Target, a nitroreductase domain-containing protein from Actinomycetes: MDNDTLLTTTRSVRRKLDLGRRVEPELLAECLRIAQQAPMAGSLLESFRWLVVDDQETKTQLAQFIRSGGEKSQAAYGHLVPPRTLASGQHLLAVLERIPAYVMACLPGRPSGDNASSTAFYGSAYPAVWSLQLALRTRGLGSTIVGYHLAEFEAETAHILGIPPEITQVATLAIGYTTTSTFRPATRPPLEQITYHNRWGTTSSLFG

Starting design, a 70-residue minibinder: PSFEERMEELMRLIREAFEAFATGASAEAQLEGSAVLAFVMYTVNGGDEDSDDDPNSPFNRFLRYLWEAA

Structure prediction before any mutation:
């Protein structure tokens, strides 16, 4: 698979995860090692943690809180989106305990509400998360980010996982082998419509 | 309600969520805002696993609406 195919066809995967196939810790370790090469703020580099969860009892406990948050969210707002979009999210909630592995990115602290601290904090973790998703894709694995528990149940899930209260759960990936290898580029707006040249609002056919 | 009306409502809810956080609104308003953002982040954004080449499929129309409304 060439670089452009990897970068343009890596999708969130929910319905096409093989729930019956274990993900080997050795394979996850290989992907995590690749993801460590992503840029991160130096002050956070030694404090960043991956948390790998594949224990069935632990996944079952986590699933209760993730599902609770997700069901509330989907019940409140599901009527606002296409049925197919809602069904994809509903499937994920229905199978949470059966997802072969979860990986969580964690950082100490919690930024204040200003843009500078938030960007530095979350911008240190999300490059690694995306690099992980790309690395997983190269090994026939798929993933999706899930965080329905964060609004109301971050403390409860932290307790289940032994995460200290000062640690922020940045992102959680649900991970498994994919049941298909046929992924396509997503629909995105024309580049010219979302690209301004030198000043906000000034479009250019150079980016068409 | 039409597709466009539903999308406008979703965009309004997103804006209200950010306003509630920025102004330090009630805990209830902030929690509701968090639920909207979680829906967008973890249901809507992940829904592109079903992308296809048909620009007029319901899913592709939904994606275009979100980008054009922003």
């Amino acid at each position: 698979m060439d670089n452009d195919t990897l970068l343009t066809t890596t999708r969130s995967v929910r319905r096409k995860l093989d729930l019956g196939r274990r993900v080997e810790p050795e394979l996850l370790a290989e992907c995590l090692r690749i993801a460590q090469q992503a840029p991160m703020a130096g002050s956070l580099l030694e404090s960043f943690r991956w948390l790998v969860v594949d224990d069935q009892e632990t996944k079952t406990q986590l699933a209760q809180f993730i599902r609770s948050g997700g069901e509330k969210s989907q019940a409140a707002y599901g009527h606002l989106v296409p049925p197919r979009t809602l069904a994809s999210g509903q499937h994920l909630l229905a199978v949470l305990e059966r997802i072969p592995a979860y990986v969580m990115a964690c950082l100490p602290g919690r930024p204040s509400g200003d843009n500078a601290s938030s960007t530095a904090f979350y911008g240190s973790a999300y490059p690694a998360v995306w690099s992980l998703q790309l690395a997983l894709r190269t090994r026939g694995l798929g993933s999706t980010i899930v965080g329905y528990h964060l609004a109301e149940f971050e403390a409860e899930t932290a307790h289940i996982l032994g995460i200290p209260p000062e640690i922020t759960q940045v992102a959680t990936l649900a991970i498994g082998y994919t049941t298909t290898s046929t992924f396509r580029p997503a629909t995105r707006p024309p580049l010219e419509q979302i690209t301004y040249h030198n000043r906000w609002g000034t479009t250019s056919s150079l980016f068409g | 309600p039409s597709f466009e009306e539903r999308m406008e409502e979703l965009m309004r809810l997103i804006r209200e969520a950010f306003e509630a956080f920025a102004t330090g609104a009630s805990a209830e308003a902030q929690l509701e805002g968090s639920a909207v953002l979680a829906f967008v982040m973890y249901t809507v954004n992940g829904g592109d696993e079903d992308s296809d080449d048909d620009p007029n499929s319901p899913f592709n129309r939904f994606l275009r609406y979100l980008w054009e409304a922003a």

The target site includes a helical stretch around Tyr77 and Leu80, a patch from Ile145 to Glu152, and basic loops bearing Arg14, Arg15, Lys16 and Arg188. The binder meets it with three helices and an acidic loop. All structures and outcomes here are computed predictions, not measurements.

Each variant is built on the incumbent, the best design so far. Substituted residues always belong to the binder, and their contact partners to the target.

Problem. Would a variant with arginine in place of Leu31, histidine in place of Phe39 and glutamate in place of Asp52 be preferred over the start?

Solution. No, the start is predicted to bind far better. Its Leu31 rests on target Ala151 and Glu152, Phe39 nestles against Tyr77 and its neighbours, and Asp52 pairs with Arg84. The variant cannot be placed reliably, so the cause stays open.

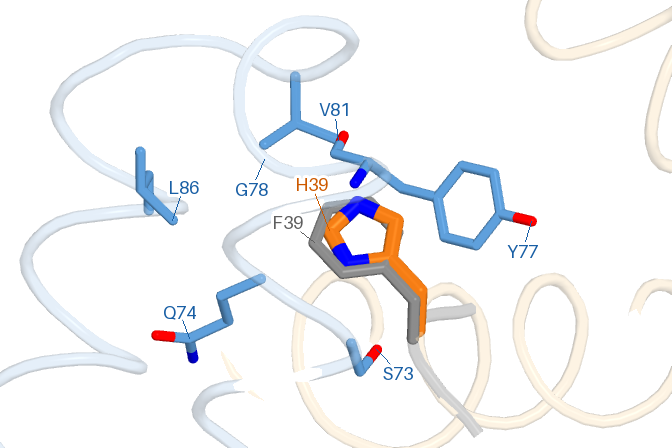
Histidine (orange) in place of Phe39 (gray), with target Gln74, Tyr77 and Val81 (blue). Throughout, dashed lines are the polar contacts of just the one model drawn; the discussion ignores those that don't recur across predictions.

Problem. How does arginine in place of Ala35 affect the bound state?

Solution. The modelled complex is stabilised, and this variant becomes the incumbent. This helix 2 position keeps its backbone hydrogen bond to target Ser73, adding a salt bridge to Glu152 and packing against Lys72. Longer reach plausibly outweighs repulsion from that lysine.

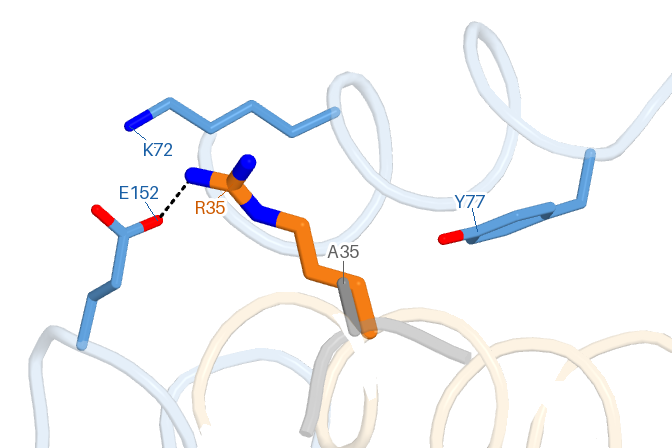
Arginine in place of Ala35, with target Lys72, Tyr77 and Glu152.

Problem. Is affinity gained or lost with aspartate in place of Glu9, glycine in place of Thr43 and tryptophan in place of Glu49?

Solution. Predicted affinity falls. Asp9 scarcely reaches target Leu80, Gly43 lacks the hydroxyl that bonded to Gln74 and Tyr148, and Trp49 surrenders hydrogen bonds to the backbone of Arg14 through Lys16. Any of these could matter.

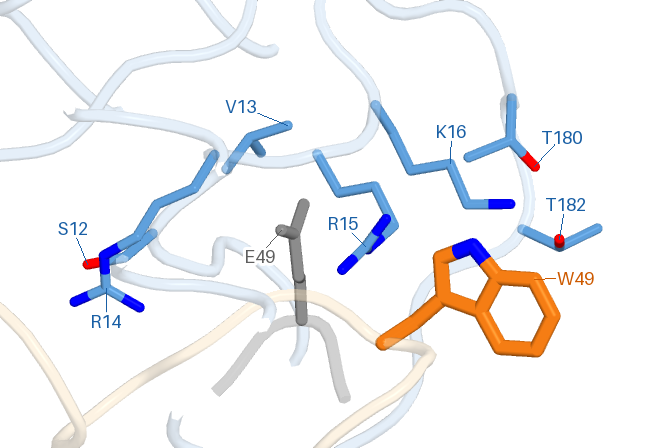
Tryptophan in place of Glu49, with target Arg14, Arg15 and Lys16.

Problem. Say we put tyrosine in place of Ser34, phenylalanine in place of Asp50 and tyrosine in place of Asn60. Gain, loss or no real change?

Solution. A predicted loss. Position 34 still touches target Ala151, but positions 50 and 60 trade hydrogen bonds to Ser88 and Thr187 for packing. Aromatic rings may compensate poorly on these polar surfaces.

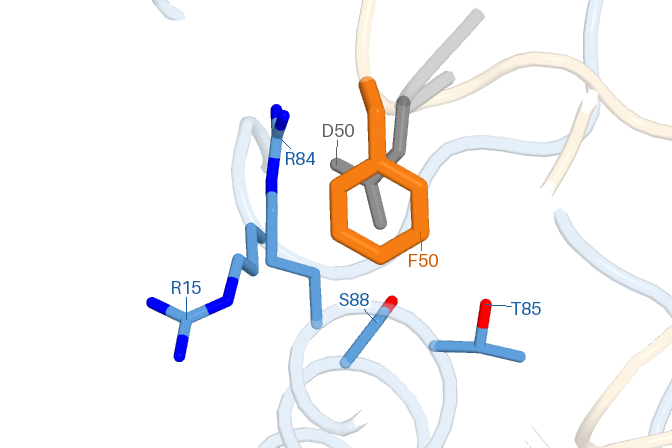
Phenylalanine in place of Asp50, with target Arg84 and Ser88.

Problem. Would valine in place of Arg6 be preferred over the incumbent?

Solution. No, the incumbent is predicted to bind far better. Both side chains lean from helix 1 onto target Leu80. Elsewhere, binder Glu49 loses a hydrogen bond to Lys16 and binder Thr43 gains contact with Leu86, shifts that hardly explain so large a drop.

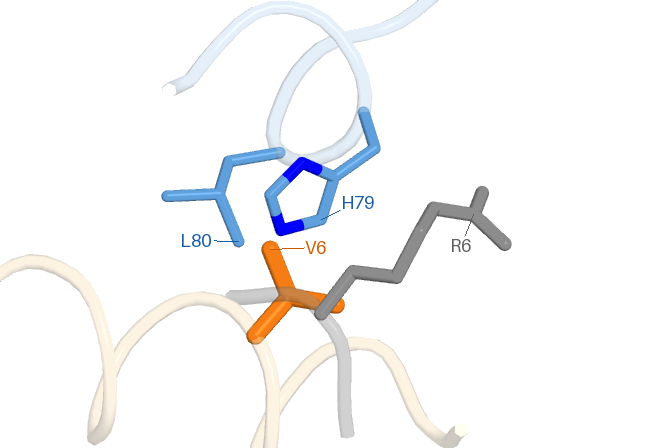
Valine in place of Arg6, with target His79 and Leu80.

Problem. What happens to the bound state with glutamine in place of Glu32, asparagine in place of Phe39 and valine in place of Asp52?

Solution. It is predicted to be greatly destabilised, and no dependable pose emerges. In the incumbent, Glu32's backbone bonds to target Tyr77 and Asp52 only grazes Arg184. Losing Phe39's broad packing is a plausible but unisolated cause.

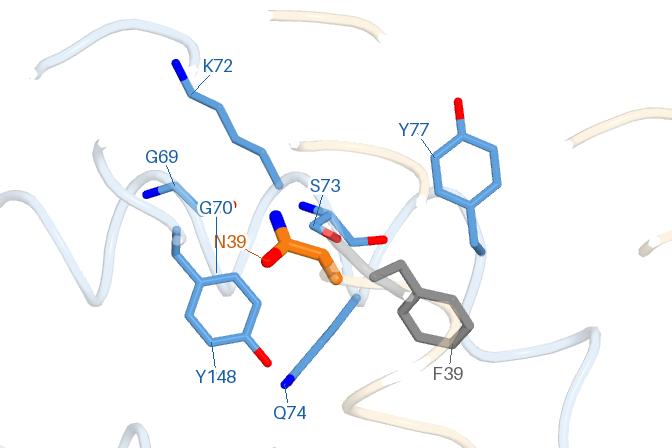
Asparagine in place of Phe39, overlaid on the incumbent's pose, with target Ser73, Gln74 and Tyr77.

Problem. Does affinity rise or fall with tyrosine in place of Phe39, alanine in place of Asp53 and glycine in place of Phe59?

Solution. Computed affinity falls. Tyr39 preserves the ring's packing but loses the backbone bond to target Ser73, and Ala53 forfeits a salt bridge to Arg184. Position 59 makes little contact either way, though glycine may loosen helix 3.

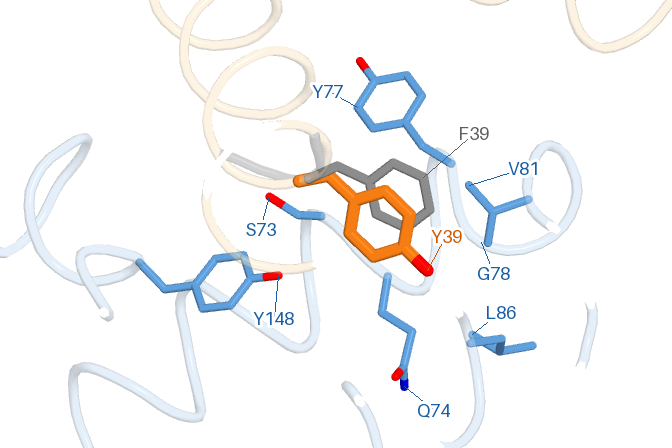
Tyrosine in place of Phe39, with target Ser73, Tyr77 and Val81.

Problem. Take aspartate in place of Glu9, tyrosine in place of Phe39 and glutamate in place of Leu63. Gain, loss or neither?

Solution. A loss is expected. Glu63 forms a new salt bridge from helix 3 to target Arg188, but Asp9 withdraws from Leu80 and Tyr39 again lacks the bond to Ser73. Binder Thr43 also loses its bond to Gln74.

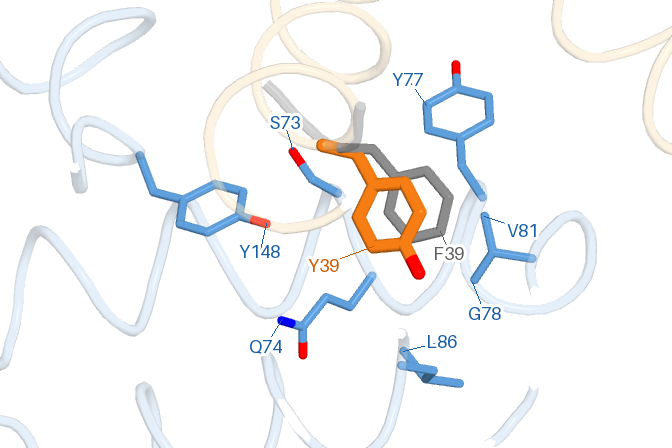
Tyrosine in place of Phe39, with target Gln74, Tyr77 and Tyr148.

Problem. Would leucine in place of Arg35 engage the target better than the incumbent?

Solution. No, predicted binding is about equal, so Arg35 stays. Leucine keeps the contacts with target Lys72 and Ser73 while shedding both the Glu152 salt bridge and the like-charge pairing. Packing may therefore matter more here than charge.

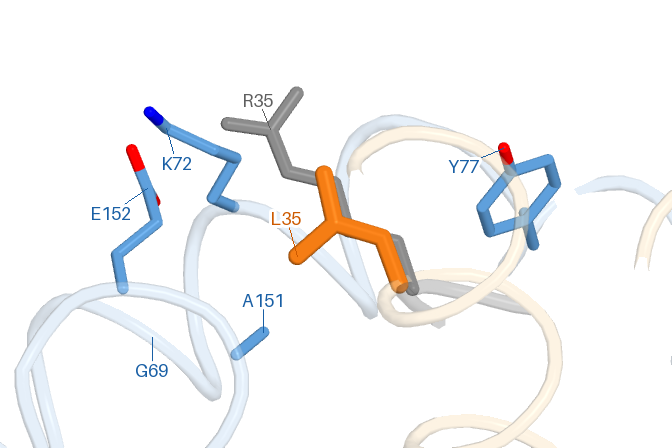
Leucine in place of Arg35, with target Lys72 and Glu152.

Problem. How does the bound state respond to alanine in place of Arg6, tryptophan in place of Tyr42 and glutamine in place of Glu49?

Solution. It is severely destabilised in the prediction, leaving no trustworthy pose. The original residues engage target Leu80, Ile145 through Tyr148, and Val13 through Lys16, respectively. With all changed together, blame cannot be apportioned.

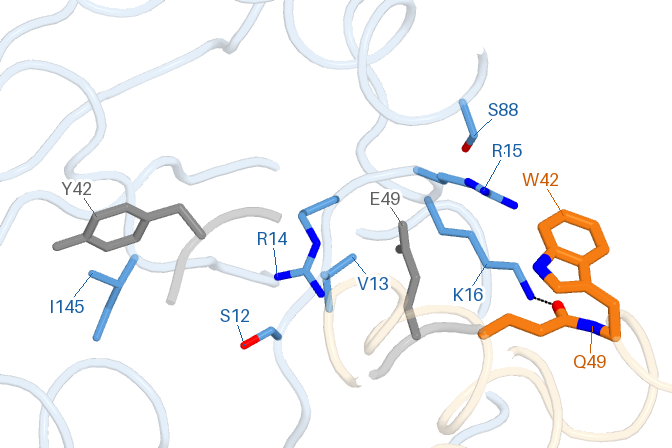
Glutamine in place of Glu49 and tryptophan in place of Tyr42, with target Arg14, Lys16 and Ile145.

Problem. Does a variant with lysine in place of Leu31, phenylalanine in place of Tyr42 and aspartate in place of Glu49 gain or lose affinity?

Solution. It loses predicted affinity. Lys31 leaves target Ala151, while Phe42 packs as before without the hydrogen bonds to Arg14 and Tyr148. Asp49 bonds to the backbone of Arg15 but no longer Arg14 or Lys16, perhaps because it is too short.

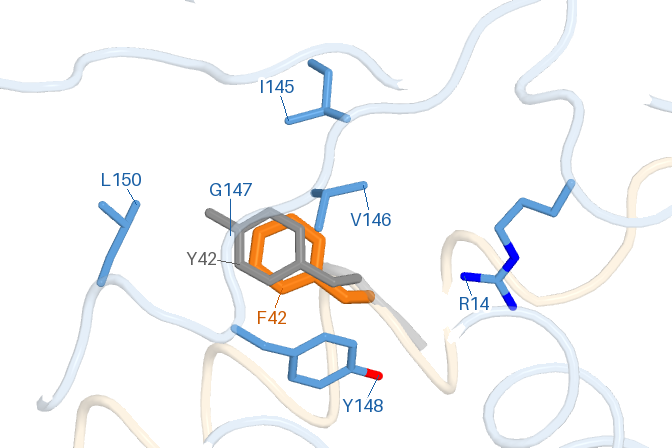
Phenylalanine in place of Tyr42, with target Arg14, Ile145 and Tyr148.

Problem. Suppose we put alanine in place of Glu8, methionine in place of Ala38 and glutamate in place of Phe59. Gain, loss or no real change?

Solution. A predicted gain, and all three carry forward. Position 8 has no lasting target contact, and Met38, like alanine, only brushes the Tyr148 region. Where Phe59 skimmed target Thr85, Glu59 lies against Pro82 and Arg84. An acid may suit that basic neighbourhood, though its contribution is not isolated.

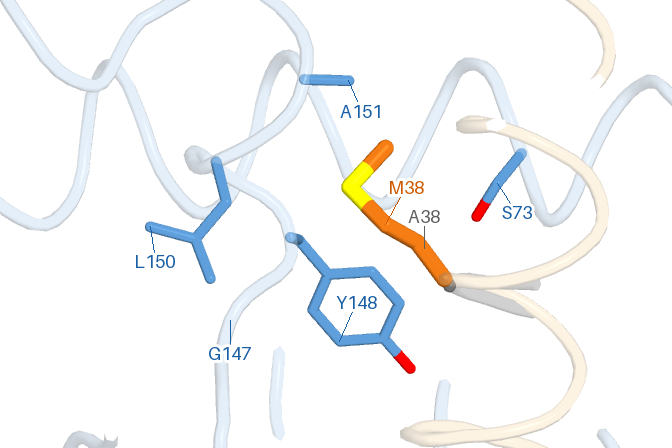
Methionine in place of Ala38, with target Tyr148, Leu150 and Ala151.

Problem. Would aspartate in place of Ser34 be preferred over the incumbent?

Solution. No, the incumbent is expected to bind better. Both residues sit against target Ala151, so the contacts offer no explanation. Repulsion from nearby target Glu152 is one possibility.

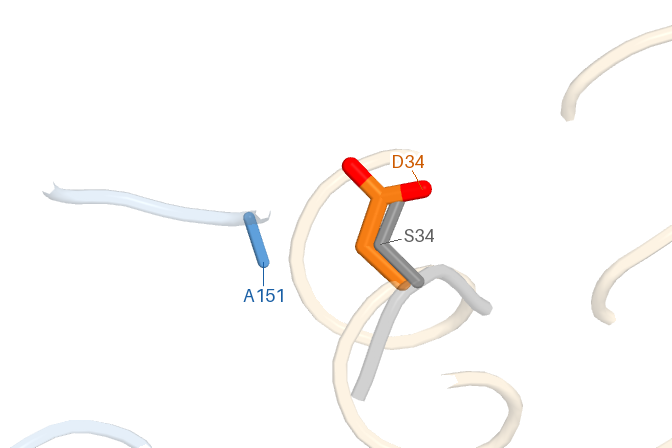
Aspartate in place of Ser34, with target Ala151.

Problem. How would you characterise the bound state with leucine in place of Phe3, alanine in place of Met38 and glutamate in place of Asn45?

Solution. Its computed stability is essentially unaltered, and the incumbent stays. Leu3 and Ala38 make only glancing contact. In the loop, Glu45 keeps the hydrogen bond to target Ser12 and adds a salt bridge to Arg14, without net benefit in this combination.

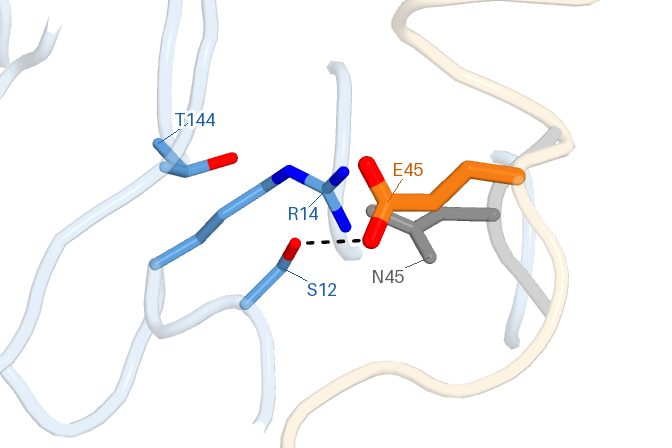
Glutamate in place of Asn45, with target Ser12 and Arg14.

Problem. Is affinity gained or lost with leucine in place of Phe3 and alanine in place of both Met7 and Met38?

Solution. Predicted affinity rises greatly, making this the incumbent. Leu3 just reaches target Pro82, Ala7 gives up a faint contact with Leu80, and Ala38 settles against Tyr148. Binder Glu32 and Arg35 regain backbone bonds to Tyr77 and Ser73, but they do so in the preceding variant too. That comparison points to introducing Ala7, keeping Asn45, or both, with no clear explanation from the contacts.

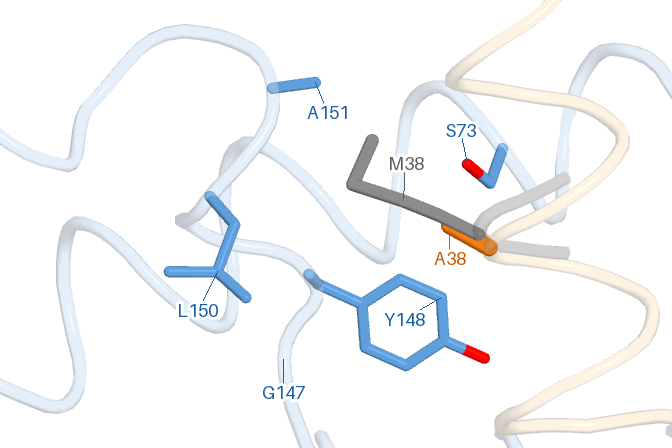
Alanine in place of Met38, with target Ser73 and Tyr148.

Problem. Consider tryptophan in place of Phe39, methionine in place of Val44 and leucine in place of Asp50. Gain, loss or neither?

Solution. No real change is predicted, so none is kept. Trp39 extends the ring's packing to target Leu86, and Met44 sits more fully on Val81. Leu50 loses salt bridges to Arg15 and Lys16 while gaining a backbone bond to Thr187. These effects may cancel.

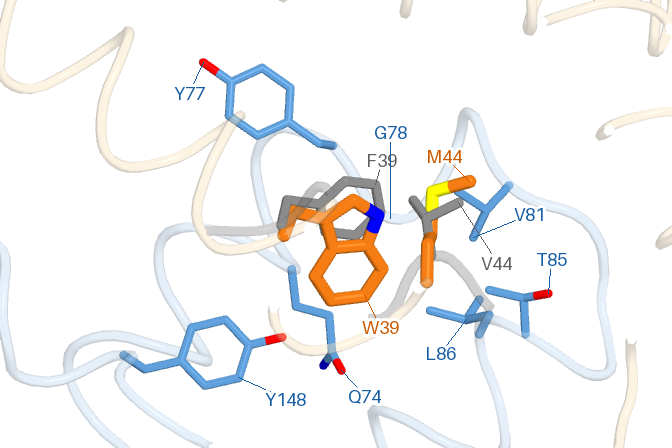
Tryptophan in place of Phe39 and methionine in place of Val44, with target Tyr77, Val81 and Leu86.

The best design overall: PSLEERAAELMRLIREAFEAFATGASAEAQLEGSRVLAFVMYTVNGGDEDSDDDPNSPENRFLRYLWEAA

It differs from the start at Leu3, Ala7, Ala8, Arg35 and Glu59, and is predicted to bind far better, with a confidently modelled interface.

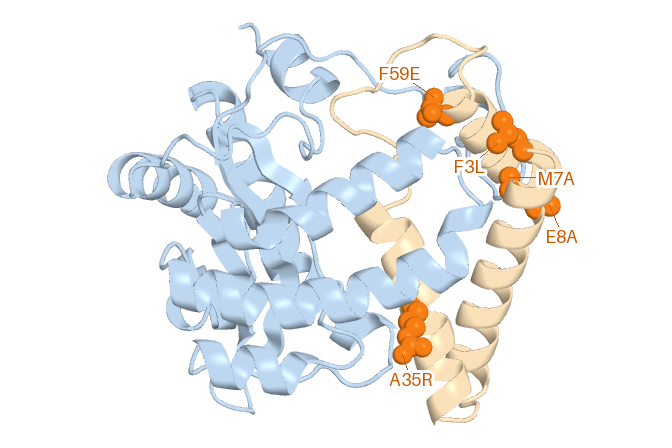
The final complex, with the target pale blue, the binder pale orange and side chains that differ from the start as orange spheres.

The predictions favour a binder whose helix 2 supplies aromatic packing, with Phe39 against target Tyr77 and Val81, and Tyr42 along Ile145 to Tyr148. Binder Thr43 adds hydrogen bonds, and position 35 benefits from a longer side chain, whether arginine or leucine. On helix 1, Arg6 beside target Leu80 is strongly preferred to valine. Combined substitutions suggest, less firmly, that the binder should keep Glu49 for the backbone of target Arg14 to Lys16, Glu59 near target Arg84, and alanines at positions 7 and 38.

The predictions disfavour aspartate at binder position 34. Every variant with a more polar residue at position 39, or any replacement of Tyr42 or Glu49, also fares worse, though always alongside other substitutions. An extra salt bridge is no guarantee of better predicted binding.